# Redesigning a minibinder against an Lrp/AsnC family transcriptional regulator

The surface covered by this binder consists of a helix, the charged loop leading into it, and a neighbouring strand whose backbone is open to hydrogen bonding. It belongs to an Lrp/AsnC family transcriptional regulator from a Candidatus Bathyarchaeota archaeon. Every structure and binding outcome described here comes from computational prediction rather than measurement.

Target sequence: MELKSLIDDLDRKIVRYMCEGGHSYAELAKLCGVSRSTVQRRINELERLRVIKRGMTTFPNFEKLDLSAVIIGMDLNPRDQDKVVSFLKTQHSVKFLWTTFGTHNVVFTILCDKESVGMCIYNVREALEKLGVTPTRFDASVSITWEKTDICP

Starting minibinder, 69 residues: LRELAKRGLDRGETKEISAIASVLLATDSASRAEKELAGAILREYARRVGPDSRRGRETLFVVRDVLRQ

Structure prediction before any mutation:
């Protein structure tokens, strides 16, 4: 049996509560209705499988930090796609990045200071130009209000 | 659109209007007329923050570069 098929409902519940933060293993056990040793075993396995990374993380309020999300969808020639995706993976400001099916084949989000949105987009276009890439489509949107910010499953 | 942008700039919503105009200038889904309006909005924003300020200079640089196309 392949290990990647072993994520069950208990594992998903553990991940959800851990992502919320502020729970000891004892509290996780209580919330999940299992023993503390069971929680510990499942967390160790989840980390071994790279489903989670252990560590402390603070969830910032991006709106109060005066940040904007810029959502960019591109339609790239297939020969350019891997090069662009590899570049975007290295960029600190890029927070979500997908290869997609639909109007676009690459979609990503960047976080930038609200007053620097123009420069953020310019830097992306300039980088594409330096890579020798001209998207057949380049569509951008910017966040107005942060209605919900949640990465927890 | 033009009237809403002016009201936003007058009310001190300058960062929001600048961000919206910057996206309009950059996105392929915007018409030529929308891009021209976005450029005008960004030039007014630059004037209000000070065209010689860092922010003003960056804004005018972006407008000039994109509208060159």

In the starting model, the binder's helix 2 sets Lys15 and Glu16 among the target's charged Asp66, Lys114 and Glu115, while its small side chains further along meet target Val117, Ile121 and Val142. The following binder loop, with Thr27, Asp28 and Ser29, runs beside the target strand around Phe138. The binder's helix 4 covers target Gly118, Met119 and Tyr122. Each candidate is made from the best design so far, initially this one, and compared with it.

1. E16D/F61M is predicted to bind about as tightly as the starting design. In helix 2, the shorter Asp16 keeps the salt bridge to target Lys114 but no longer rests against it. In helix 4, Met61 retains the contact with target Tyr122 and also reaches Met119. The loss and gain may offset each other, and neither change is kept.

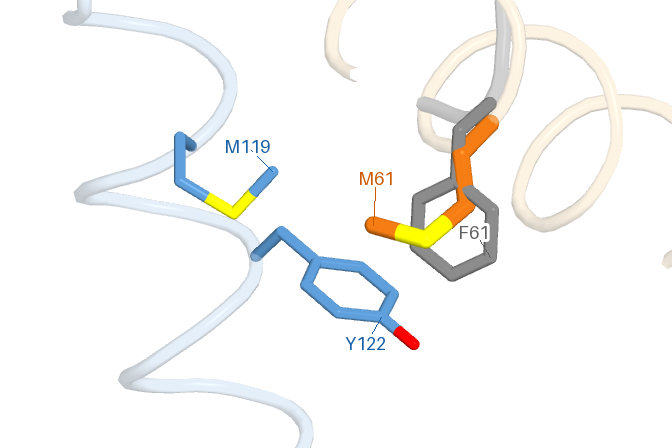
F61M beside target Met119 and Tyr122, with the old side chain in gray, the new one in orange and target residues in blue. Only one of the repeated predictions is pictured each time, with dashes for its possible hydrogen bonds; a bond that most other predictions lack is treated as absent in the text.

2. K15R/D28E is expected to be a far weaker binder and is set aside. Binder Lys15 forms salt bridges with target Asp66 and Glu115, while Asp28 pairs with target Arg125 and hydrogen-bonds to the Phe138 backbone. The candidate cannot be placed reliably on the target, so there are no new contacts to compare. Both charges are conserved, which suggests that side-chain length or shape matters in at least one place.

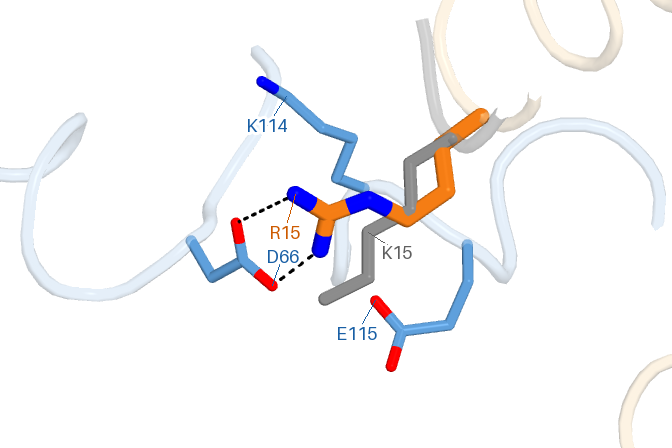
K15R with target Asp66, Lys114 and Glu115.

3. S29N/V62I leaves predicted binding essentially unchanged. In the loop, Asn29 lies against target Asp139, replacing a hydrogen bond from the binder's backbone. In helix 4, Ile62 meets target Gly118 and Met119 just as valine does, so its extra carbon finds no new partner. The starting design stays.

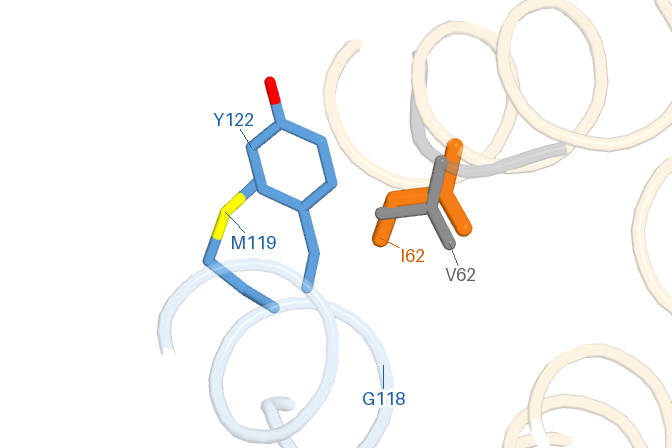
V62I with target Gly118, Met119 and Tyr122.

4. With D28Q/E58R, the design is predicted to bind far more weakly. The changes neutralize the loop aspartate that pairs with target Arg125 and reverse the charge of a helix 4 residue lying against target Met119. No dependable model of the complex emerges, so contacts cannot show which does the damage. Both are discarded.

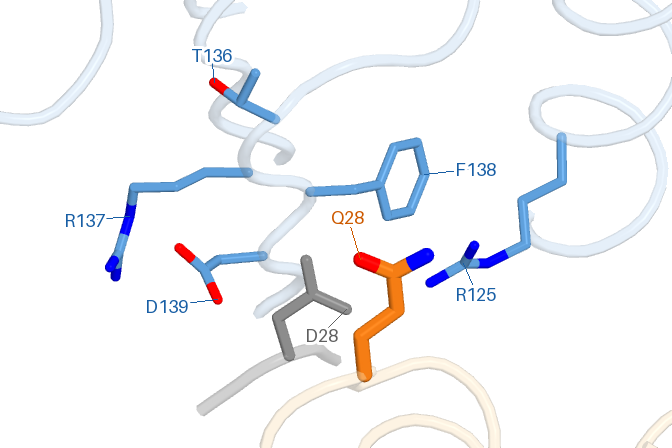
D28Q with target Arg125 and Thr136 through Asp139.

5. E16T/A26M is expected to be a stronger binder. In helix 2, the small Ala26 side chain reaches only target Ile121, whereas Met26 spreads across Gly118, Ile121, Tyr122 and Arg125 and preserves its backbone hydrogen bond to Arg125. Thr16 replaces the salt bridge to target Lys114 with a hydrogen bond, and binder Asp28 loses its salt bridge to Arg125. Broader nonpolar coverage of the target helix plausibly outweighs these losses, although the two changes are not tested separately. Both are carried forward.

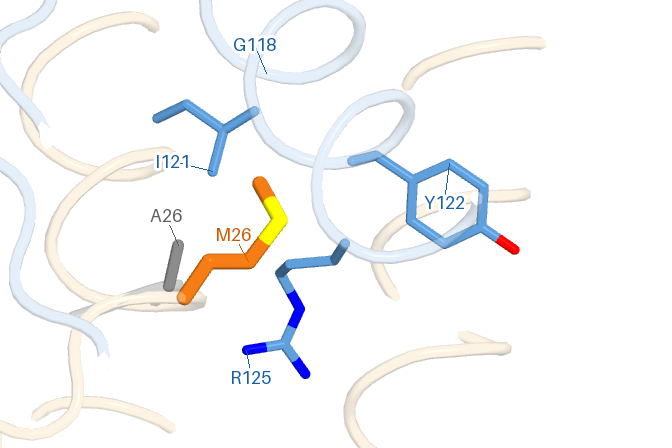
A26M with target Gly118, Ile121, Tyr122 and Arg125.

6. R55L/V62M, both in helix 4, is predicted to bind more tightly and becomes the best design so far. Leu55 gives up the salt bridge to target Glu115 but stays in contact with it. Val62 by now touches only target Tyr122, while the longer, flexible Met62 spans Gly118, Met119 and Tyr122. Binder Ser22 and Tyr45 also gain hydrogen bonds to the target backbone, at Gly118 and Glu115 respectively, suggesting that the pair of changes seats the binder more snugly.

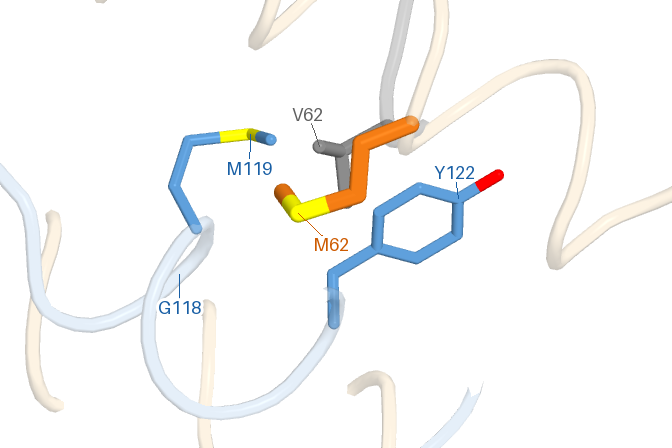
V62M with target Gly118, Met119 and Tyr122.

7. T16E/D65R is expected to be neither a stronger nor a weaker binder. Glu16 restores the salt bridge to target Lys114, and Arg65 in helix 4 turns a like-charge encounter with target Glu126 into another salt bridge. However, the new hydrogen bonds from binder Ser22 and Tyr45 disappear. Charge pairs often add little when water competes for them, and here they may merely cover the loss. Neither change is adopted.

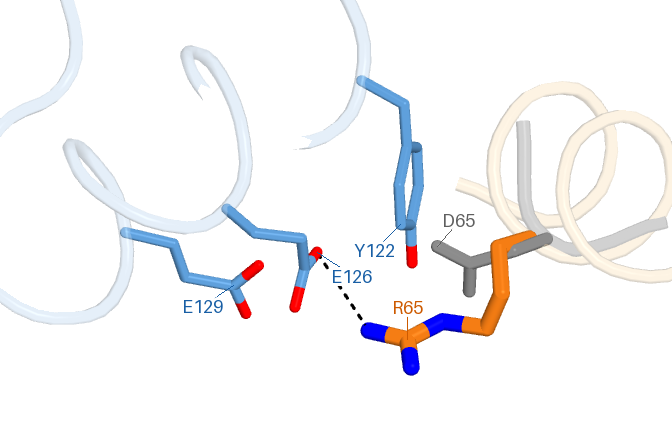
D65R with target Tyr122, Glu126 and Glu129.

8. For K15R/E58D, the prediction is tighter binding, and both changes are kept. Arg15 preserves lysine's salt bridge to target Asp66 and its contacts with Lys114 and Glu115, although its charge comes close to that of Lys114. Asp58 stays against target Met119, and binder Leu55 gains a contact with target Ser116. These modest differences do not clearly explain the gain. Since arginine is accepted here, D28E becomes the likelier cause of the loss in candidate 2.

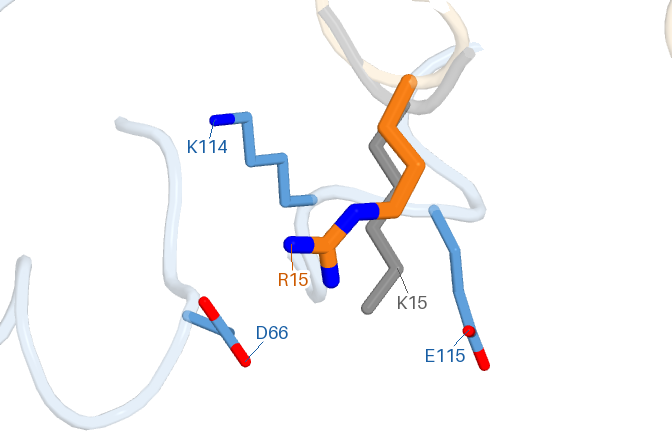
K15R near target Asp66, Lys114 and Glu115.

9. S18K/D65Y is predicted to bind much more weakly and is dropped. In helix 2, Ser18 only grazes target Glu115, whereas Lys18 hydrogen-bonds to its backbone. Tyr65 remains against target Tyr122 but moves its hydrogen bond from that residue to Glu129. Meanwhile, binder Ala19 loses target Val142, and binder Ser22 loses Val117 and Gly118. The larger side chains may make their new bonds at the cost of displacing helix 2.

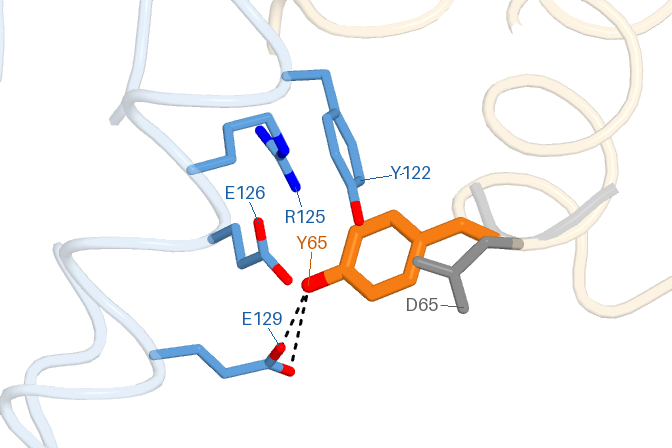
D65Y with target Tyr122, Arg125, Glu126 and Glu129.

10. S22A/M62Q is expected to be a weaker binder. Ala22 still touches target Val117 but lacks the hydroxyl that bonds to the Gly118 backbone. Gln62, more polar than methionine, keeps target Met119 and Tyr122 but also loses Gly118. Either change could loosen the fit around this glycine, and neither is retained.

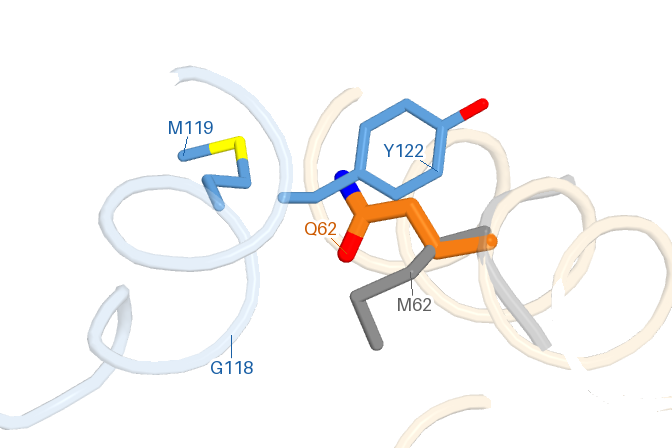
M62Q with target Gly118, Met119 and Tyr122.

11. G8I/R43E is predicted to bind more tightly and takes over as the best design so far. Neither position 8 in helix 1 nor position 43 in helix 3 makes a lasting target contact, before or after. Elsewhere, binder Glu13 gains a salt bridge to target Lys114, while binder Gln69 loses a hydrogen bond to target Arg125. The effect is presumably indirect. Replacing glycine can steady a helix, but the contacts do not establish the cause.

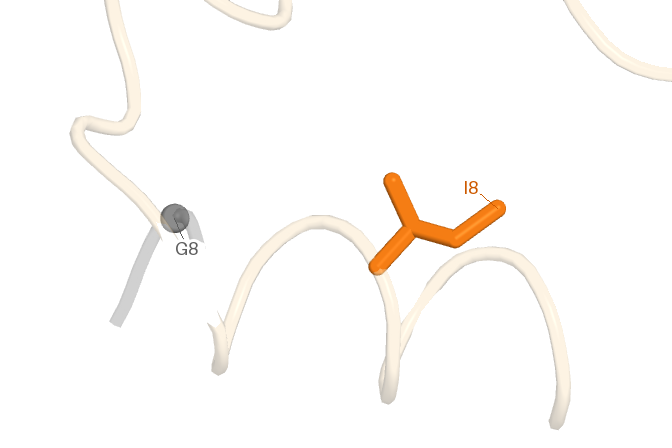
G8I, with the old binder laid onto the new pose and no target residue close enough to draw.

12. T27M/D28K is expected to be a much weaker binder. The binder's Thr27 and Asp28 hydrogen-bond to the target backbone at Ala140 and Phe138. In their place, Met27 has no persistent contact and Lys28 only brushes target Thr136. Binder Val23 also loses target Ala140 and Ser141. The loop seems to need short polar side chains to hold it beside the strand, and the original pair stays.

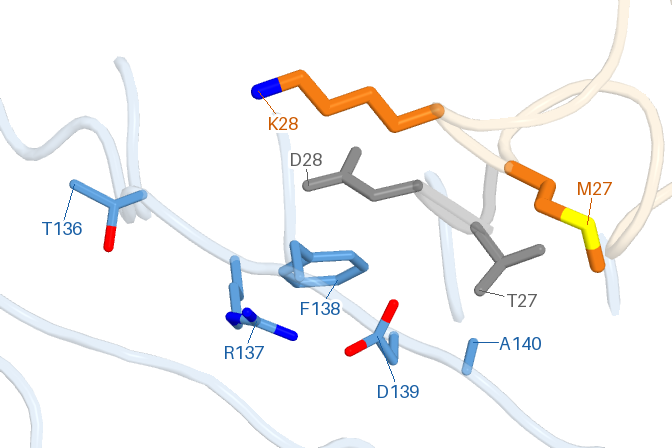
T27M and D28K with target Thr136 through Ala140.

13. The helix 2 pair S18R/S22E is predicted to bind far more weakly and is not kept. Arg18 turns a marginal contact into a salt bridge with target Glu115 and a hydrogen bond to its backbone. Glu22 still bonds to the target's Gly118 backbone but leaves Val117. Binder Thr16 loses its bond to target Lys114, and binder Tyr45 and Leu55 lose contacts with Glu115. As in candidate 9, long side chains here appear to disturb the surrounding fit.

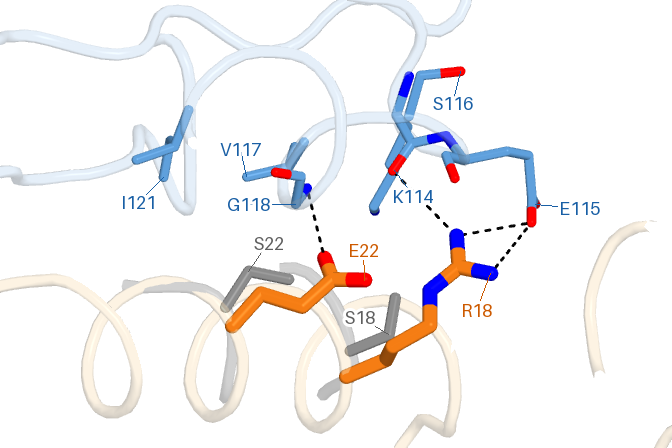
S18R and S22E with target Lys114 through Gly118 and Ile121.

14. R15Q/D28L is expected to be a far weaker binder. Neutral Gln15 stays against target Lys114 and Glu115 but forfeits the salt bridge to Asp66. Leu28 resembles aspartate in shape but has no polar group, and it hardly reaches target Phe138. The hydrogen bonds there vanish, as does the one from binder Thr27 to target Ala140. Losses at both sites may contribute, and the candidate is discarded.

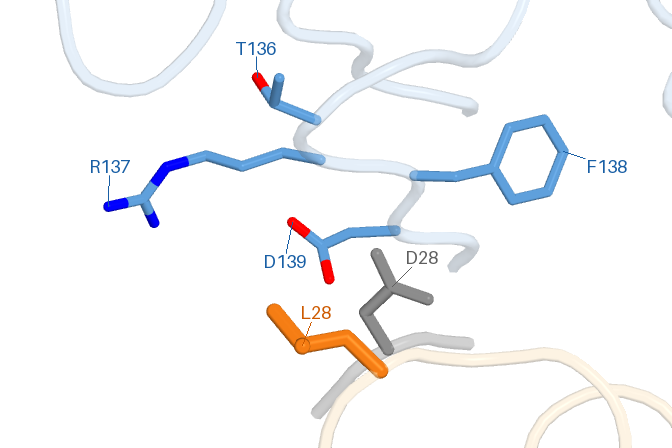
D28L with target Thr136, Arg137, Phe138 and Asp139.

15. With D28Y/T59R, much weaker binding is predicted. Tyr28 lies along target Thr136, Arg137 and Phe138 and keeps the backbone-to-backbone bond with Phe138, but aspartate's side-chain bond is gone. In helix 4, Thr59 scarcely meets target Met119, whereas Arg59 bonds to the Glu115 backbone. Binder Ser22 and Tyr45 lose their hydrogen bonds to the target. The added contacts apparently cannot make up for these polar ones, and neither change goes forward.

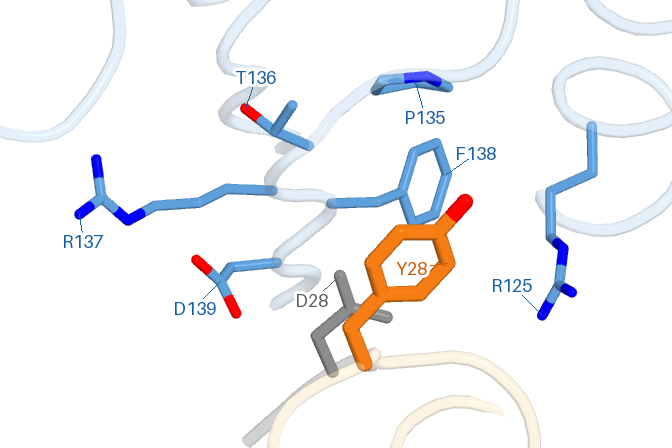
D28Y with target Arg125 and Pro135 through Asp139.

16. S22L/S29Y is predicted to bind far more weakly and is set aside. Binder Ser22 fits against target Val117 and Gly118, while Ser29 only skims Arg137 and Asp139. The candidate's placement is too uncertain to assign new contacts. Crowding at position 22 would agree with candidate 13, but the bulky Tyr29 could also be responsible.

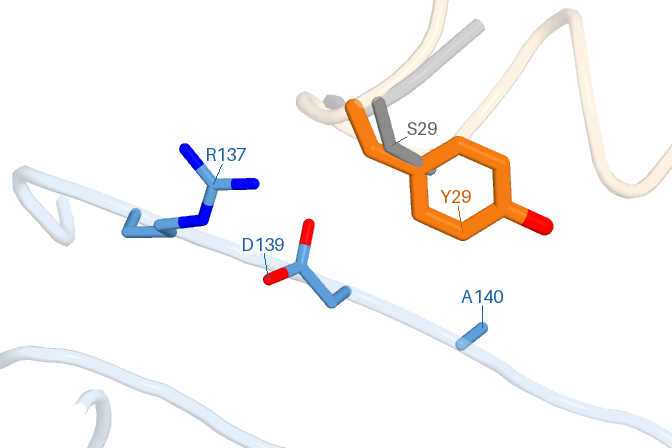
S29Y with target Arg137, Asp139 and Ala140.

17. E13Y/S22A is expected to be a weaker binder and is not adopted. The binder's loop residue Glu13 pairs with target Lys114, whereas Tyr13 finds no stable partner. Ala22 again keeps target Val117 but loses the hydrogen bond to Gly118. Both candidates containing S22A fall behind, which suggests that the hydroxyl is useful, though each also carries another change.

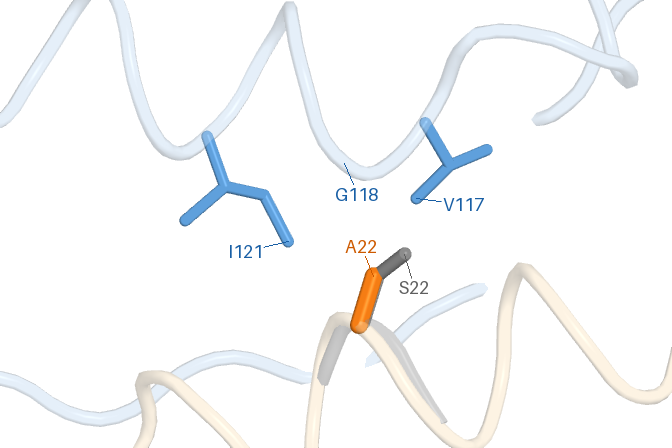
S22A with target Val117, Gly118 and Ile121.

The best design overall is candidate 11, which carries G8I/K15R/E16T/A26M/R43E/R55L/E58D/V62M. It is predicted to bind far more tightly than the starting design, and its interface is modelled with confidence.

Final sequence: LRELAKRILDRGETRTISAIASVLLMTDSASRAEKELAGAILEEYARRVGPDSRLGRDTLFMVRDVLRQ

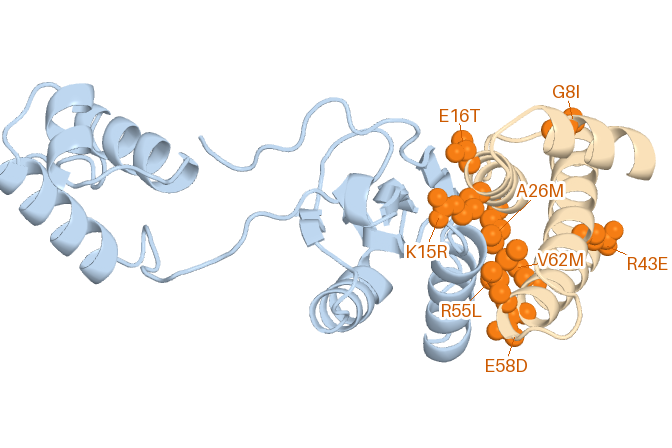
The whole final complex, with the target in pale blue, the binder in pale orange and side chains that differ from the start as orange spheres.

Against this target, the predictions favor long, flexible nonpolar side chains over the helix face from Gly118 to Tyr122, as supplied by binder Met26 and Met62. Binder Ala19, Ile20 and Val23 extend the nonpolar contact across target Val117, Ala140, Val142 and Ile144. Where the target offers its backbone, short polar residues are preferred: Ser22 for Gly118, Thr27 for Ala140 and especially Asp28 for Phe138. Every candidate that replaces Asp28 is predicted to bind far more weakly, although none changes it alone. At the charged edge, the favored design has a positive residue at 15 for target Asp66 and a negative one at 13 for target Lys114.

The predictions argue against replacing Asp28, removing the Ser22 hydroxyl, or putting large side chains at binder positions 18 and 22. They also show no benefit from new salt bridges that come at the expense of close packing and existing hydrogen bonds to the target's backbone.